A leucine on a β-strand of the target, an FkbM methyltransferase domain-containing protein from Nostocales, lay where a strand and the helix of a 67-residue minibinder closed around it. All structures and binding effects described here were computed, and only experiments could confirm them.

Target sequence: MHLIPNTYLFNYGLSSSNISAQSFTFYPNMAGNSTTKPSEKLEQREIMNQTLSNDMVEYLFQNQEVTGTLRTLSSVINELEINTIDLLKIDVEGEEYKVLQGIIPHDWNKIKQIVAEVHDIDGRIDKIESLLKNQDFNITIEKNSLMPDTLKTFNLYAVRT

Starting binder: EEEEPEYPVVSQVFIIDKDGNLIMIPQYIDPSDGKGDEDEEEFKRRLREQALRVAARAARRLAERRR

The predicted pose of the binder on its target:
Amino acid sequence: MHLIPNTYLFNYGLSSSNISAQSFTFYPNMAGNSTTKPSEKLEQREIMNQTLSNDMVEYLFQNQEVTGTLRTLSSVINELEINTIDLLKIDVEGEEYKVLQGIIPHDWNKIKQIVAEVHDIDGRIDKIESLLKNQDFNITIEKNSLMPDTLKTFNLYAVRT
Amino acid sequence: EEEEPEYPVVSQVFIIDKDGNLIMIPQYIDPSDGKGDEDEEEFKRRLREQALRVAARAARRLAERRR
Repeated sequence: MHLIPNTYLFNYGLSSSNISAQSFTFYPNMAGNSTTKPSEKLEQREIMNQTLSNDMVEYLFQNQEVTGTLRTLSSVINELEINTIDLLKIDVEGEEYKVLQGIIPHDWNKIKQIVAEVHDIDGRIDKIESLLKNQDFNITIEKNSLMPDTLKTFNLYAVRT
Repeated sequence: EEEEPEYPVVSQVFIIDKDGNLIMIPQYIDPSDGKGDEDEEEFKRRLREQALRVAARAARRLAERRR
């Protein structure tokens, strides 16, 4: 029965290169959960202790170290023999540029649309925009209205011309 | 107050191909660690629903940018 589109699930992180064992700190009790800055989590914990009970803070900051495989997107495209990508959605909590760097020139022509949540650190959004324009995409960038302005998080929509 | 359990996803990349197949490359905690088969099917369902919402949102944005 293959008249209905299938769903395939692959437990990889994506990056600019293949990495067999990458460590992450995962906070299962806080939505949006991985951190790129452990020191900022410690500061957040101290602030929350001023307003929340110790039991609630301990619950929220429960964490575990997890190990995962990182691969380039092109290595996955090649393994799965993907010829066309109608939509590529990227939500990787600060590694957006590295994911895009994992696409070889031959595979860029397969991608028609990209939706990404971009965390702008040190002008990263500009680098991503320039990269995508060089690959013949038209780009719309919007501030994420659901996030505080201090977080510098943007929604990026790219359509191949 | 207790919240509904969230799925243990660290990050996500989705691909929707020309045939409508959904290829998901989420980095997540292995659901077989005590929550395997039942949680895996519900996990796939939620990820599919999220991907469909993302695709609909992208299509709406593209329609808004028409010239």

That leucine was target Leu9. The binder's second strand paired with the target backbone around it, its first strand paired with the target from Asp86 to Asp91, and its helix reached across to target Tyr157. Each variant carried mutations in the binder and was compared with the reference, the best design up to that point.

## Variant 1: position 52

Changing leucine 52 to arginine left the ranking about the same. This helix position had no steady target contact, and arginine only grazed target Pro5 and Thr7, neither of which offers an opposite charge. The starting design remained the reference.

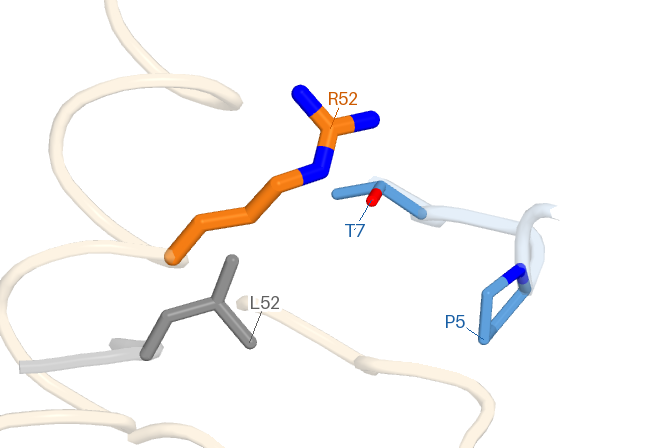
Leucine 52 to arginine near target Pro5 and Thr7, with the old side chain gray, the new one orange and target residues blue. Throughout, dashed lines are the polar contacts of just the one model drawn; the discussion ignores those that don't recur across predictions.

## Variant 2: position 10

Valine 10 to alanine was predicted to leave stability essentially unchanged and was not kept. The smaller first-strand side chain gave up packing against target Ser34 and only brushed target Gly32. New contacts elsewhere, including a hydrogen bond from binder Gln27 to the backbone of target Leu14, may have compensated.

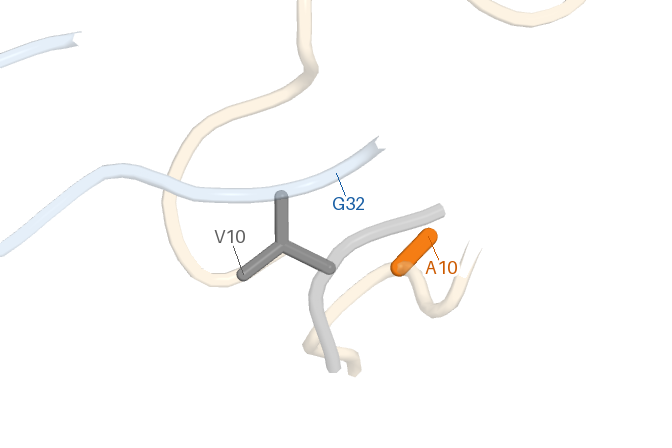
Valine 10 to alanine near target Gly32, with the old binder overlaid on the new pose.

## Variant 3: position 29

With isoleucine 29 to valine, the design ranked level with the reference, which stayed. The shorter loop residue still met target Phe26 but no longer reached target Val66, apparently at little cost.

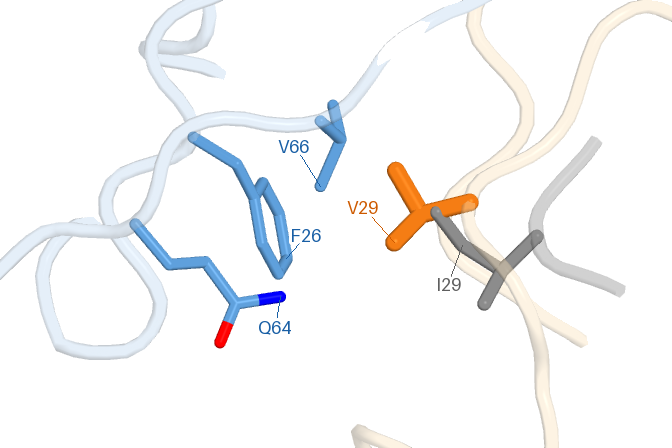
Isoleucine 29 to valine with target Phe26, Gln64 and Val66.

## Variant 4: positions 22, 28 and 62

Leucine 22 to alanine, tyrosine 28 to glutamate and leucine 62 to valine together were expected to give a weaker binder and were dropped. Binder Leu22 had rested against target Thr7, binder Tyr28 against target Leu9 and Asn11, and binder Leu62 against target Gln113 and Val159. The variant could not be placed reliably. Lost nonpolar surface was a plausible cause, but no single mutation could be blamed.

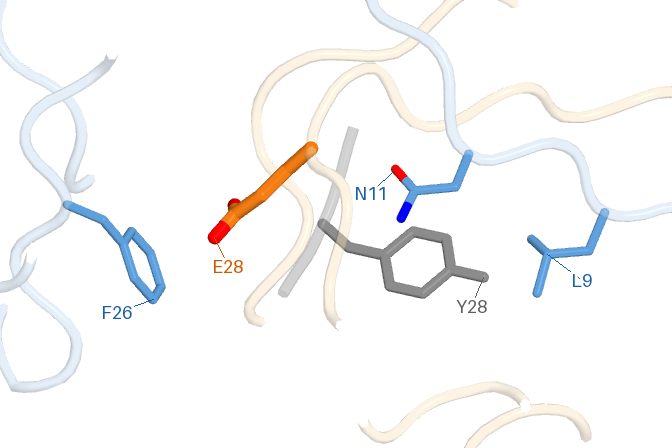
Tyrosine 28 to glutamate near target Leu9, Asn11 and Phe26, with the variant overlaid on the earlier pose.

## Variant 5: positions 10, 14 and 27

Combining valine 10 to leucine, phenylalanine 14 to leucine and glutamine 27 to arginine scarcely moved the ranking, so the reference stood. Binder Leu10 reached target Phe26 as well as Ser34, and binder Leu14 preserved the contacts with target Lys89. Binder Arg27 kept target Gly13 but lost the rings of target Tyr12 and Phe24. Gains and losses may have cancelled.

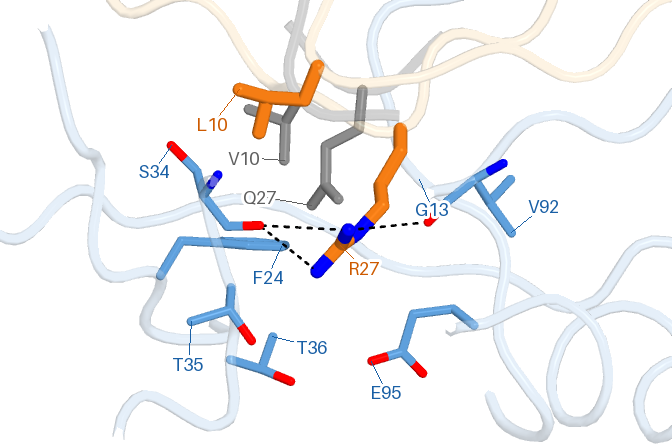
Glutamine 27 to arginine and valine 10 to leucine with target Gly13, Phe24 and Ser34.

## Variant 6: positions 6, 26 and 54

Glutamate 6 to histidine, proline 26 to isoleucine and valine 54 to isoleucine were predicted to stabilize the complex greatly, and all three entered the reference. Binder His6, in a loop, had no steady contact, and binder Ile54 leaned on target Lys89 as valine had. Binder Ile26 still covered target Leu9 and added a backbone hydrogen bond with target Phe10.

Proline lacks the amide hydrogen used in strand pairing, so replacing it probably extended the pairing of the second strand. That was the likeliest explanation, although this mutation was never tested alone.

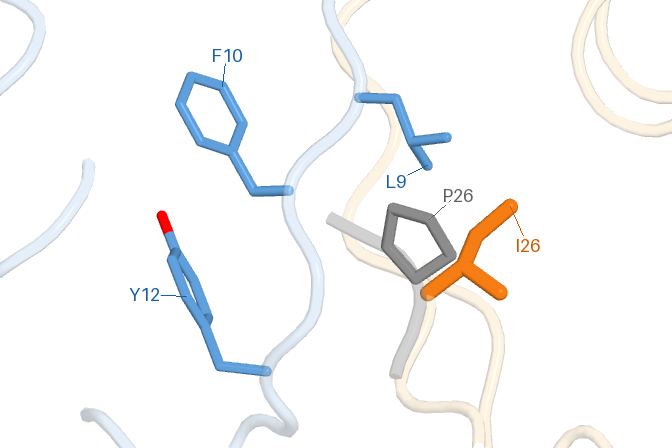
Proline 26 to isoleucine with target Leu9, Phe10 and Tyr12.

## Variant 7: positions 19, 25 and 31

Aspartate 19 to asparagine, isoleucine 25 to threonine and proline 31 to alanine made no appreciable difference to predicted binding and were set aside. Neither new loop residue, at 19 or 31, engaged the target steadily. On the second strand, the smaller, more polar Thr25 lost target Val76 but held target Tyr12 and Leu14.

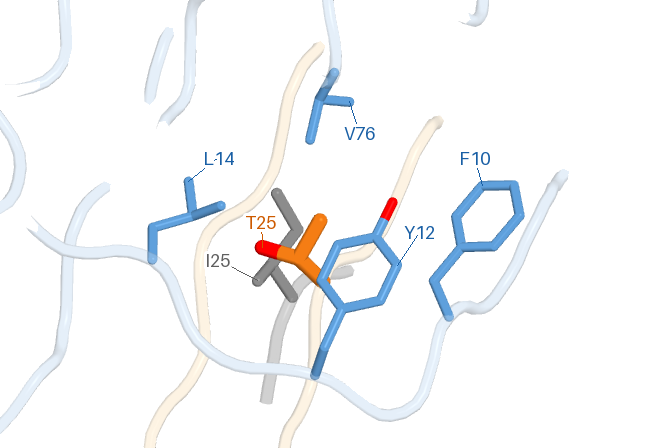
Isoleucine 25 to threonine with target Phe10, Tyr12, Leu14 and Val76.

## Variant 8: position 29

Isoleucine 29 to leucine ranked better and was carried forward. In the reference, isoleucine only skimmed target Val66, whereas leucine settled against both target Val66 and Phe24. Nearby, the backbone of binder Pro31 gained a hydrogen bond to target Gln64. Leucine is the same size as isoleucine but branches farther from the backbone than either isoleucine or valine, which suggested that shape mattered here.

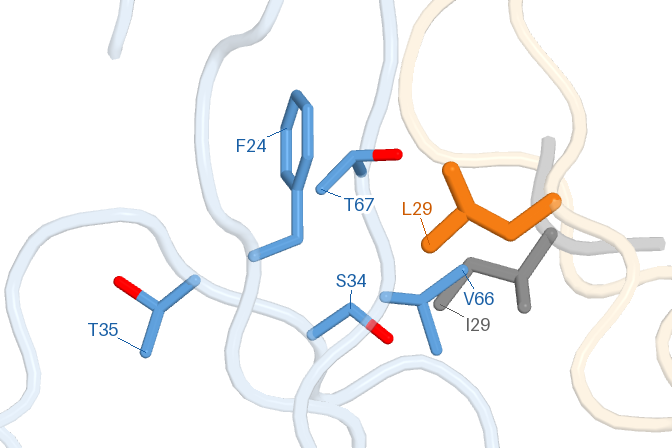
Isoleucine 29 to leucine with target Phe24 and Val66.

## Variant 9: positions 15, 16 and 17

Isoleucine 15 to valine, isoleucine 16 to tyrosine and aspartate 17 to valine were predicted to destabilize the complex severely and were discarded. Binder Ile15 had lain against target Ile85, binder Ile16 had paired with the backbone of target Asp86 and Leu87, and binder Asp17 had made only glancing contact. No dependable pose emerged. The first strand's fit may have been disrupted, but the individual effects could not be separated.

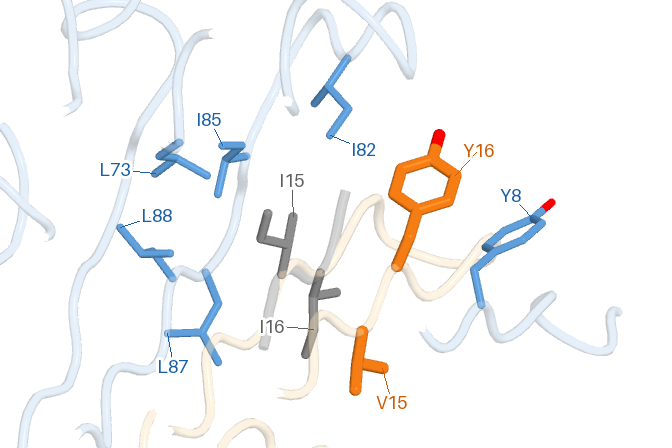
Isoleucine 16 to tyrosine and isoleucine 15 to valine near target Ile85 and Leu87, with the variant overlaid on the earlier pose.

## Variant 10: position 25

A weaker binder was expected from isoleucine 25 to valine, so isoleucine stayed. Valine retained target Tyr12 and Leu14, but binder Leu29 shifted from target Phe24 to Phe26, binder Pro31 lost its hydrogen bond, and binder Arg48 left target Leu9. Similarly sized threonine had been tolerated alongside other mutations before Leu29 arrived, so the cost may have depended on the neighboring loop.

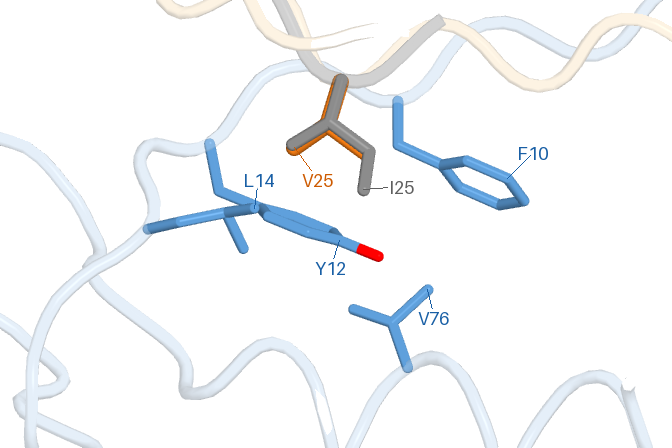
Isoleucine 25 to valine with target Phe10, Tyr12, Leu14 and Val76.

## Variant 11: position 14

On its own, phenylalanine 14 to leucine was predicted to stabilize the complex, giving a new reference. Leucine kept the backbone hydrogen bond with target Lys89 but gave up the packing against it. In the binder helix, Arg48, Ala58 and Arg66 gained contacts with target Thr7, Val115 and Val159, respectively, while binder Arg61 lost a hydrogen bond to target Tyr157. The smaller residue perhaps let the helix seat better, a benefit that the other mutations or earlier reference of variant 5 could have masked.

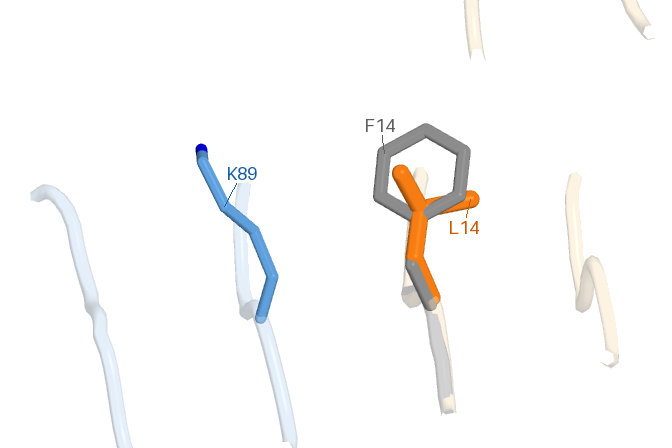
Phenylalanine 14 to leucine beside target Lys89.

## Variant 12: position 16

Isoleucine 16 to valine ranked about the same and was not adopted. Valine, also β-branched and well suited to strands, maintained the backbone pairing with target Asp86 and Leu87 and the side-chain contact with the latter.

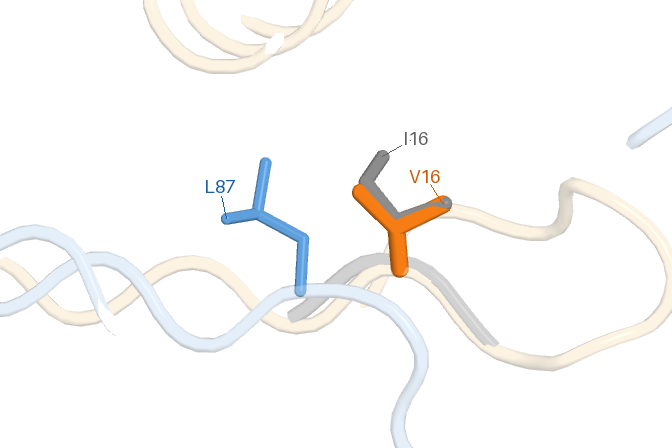
Isoleucine 16 to valine beside target Leu87.

## Variant 13: positions 12, 24 and 27

The variant with glutamine 12 to glutamate, methionine 24 to valine and glutamine 27 to proline ranked far worse and was rejected. Binder Glu12 kept its backbone pairing but placed a negative charge beside target Asp91. Binder Val24 no longer packed against target Tyr8, and binder Pro27 lost target Phe24 and a hydrogen bond to the backbone of target Thr69. Charge repulsion and lost contacts could both have contributed.

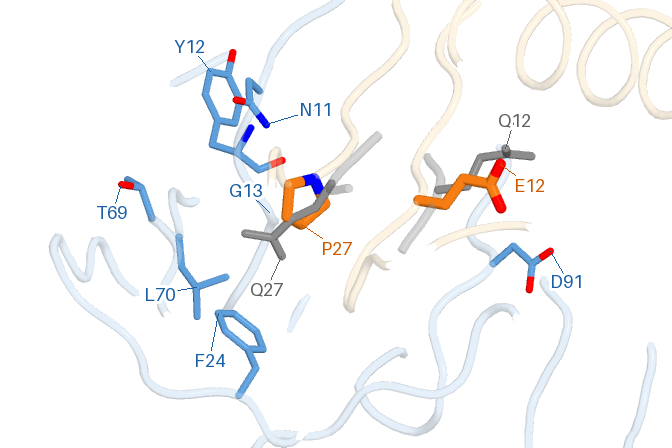
Glutamine 27 to proline and glutamine 12 to glutamate with target Phe24, Thr69 and Asp91.

## Variant 14: positions 24, 40 and 48

Methionine 24 to valine, glutamate 40 to threonine and arginine 48 to valine were expected to make a much weaker binder, leaving the reference in place. Binder Val24 again lost packing with target Tyr8, and binder Val48 touched target Thr7 without arginine's hydrogen bond. Binder position 40 had no steady contact either way. Both variants containing Val24 also lost the contacts between binder Asn21 and target Asn6, which cast suspicion on that mutation without isolating it.

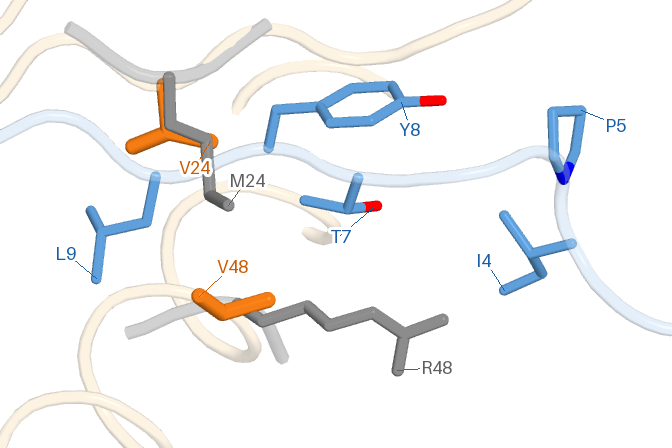
Methionine 24 to valine and arginine 48 to valine with target Thr7, Tyr8 and Leu9.

## Variant 15: position 17

Aspartate 17 to glutamate was predicted to destabilize the complex sharply and was not retained. Aspartate, ending the first strand, had only brushed target Thr84 and Asp86. With glutamate, the binder took a different pose, in which this residue's backbone bonded to target Asn6. The contacts did not explain why one extra methylene changed so much.

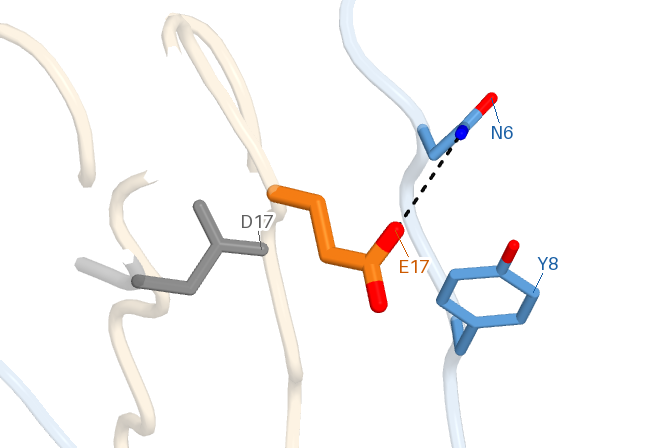
Aspartate 17 to glutamate near target Asn6 and Tyr8, with the old binder overlaid on the new pose.

## Variant 16: position 47

Leucine 47 to phenylalanine ranked far worse, and the reference held. Leucine had pressed against target Leu9 from the helix, whereas phenylalanine found no lasting contact, and binder Asn21 lost interactions with target Asn6 and Tyr8. The rigid ring probably fitted poorly where helix and strand met.

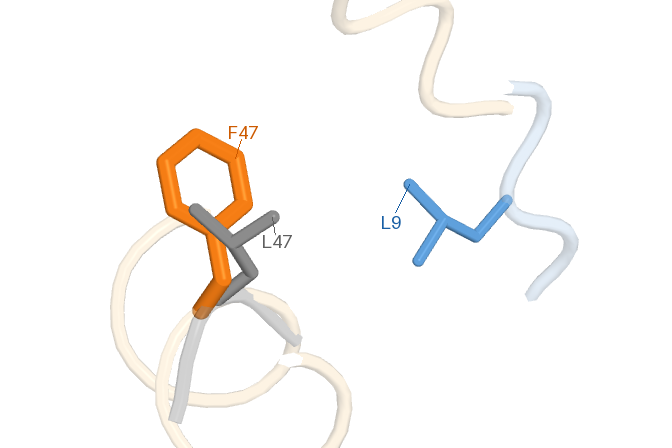
Leucine 47 to phenylalanine beside target Leu9.

## What the predictions favored

The best design was variant 11, which ranked far better than the start. It carried glutamate 6 to histidine, phenylalanine 14 to leucine, proline 26 to isoleucine, isoleucine 29 to leucine and valine 54 to isoleucine.

Final binder: EEEEPHYPVVSQVLIIDKDGNLIMIIQYLDPSDGKGDEDEEEFKRRLREQALRIAARAARRLAERRR

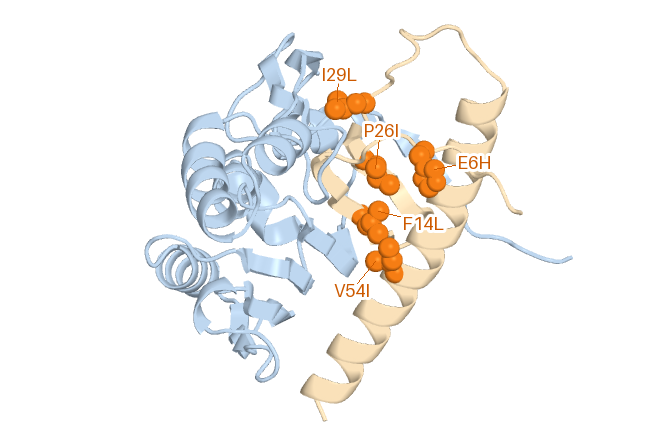
The final complex, with the target pale blue, the binder pale orange and side chains that differ from the start as orange spheres.

The predictions favored a binder anchored by backbone pairing, with positions 12, 14 and 16 along target Asp86 to Asp91 and positions 22, 24 and 26 along target Asn6 to Phe10. Around target Leu9, they favored nonpolar binder side chains: methionine at 24, leucine at 47 and, at 26, a residue such as isoleucine with a backbone amide hydrogen. Elsewhere on the binder, leucine was preferred at 14 and 29 and isoleucine over valine at 25, while 16 accepted isoleucine or valine. Binder Gln27 and Arg48 supplied hydrogen bonds.

The predictions argued against glutamate at binder position 17 and phenylalanine at 47. Less certainly, because the mutations came in groups, they also disfavored a negative charge facing target Asp91, proline in the second strand and valine in place of binder Met24.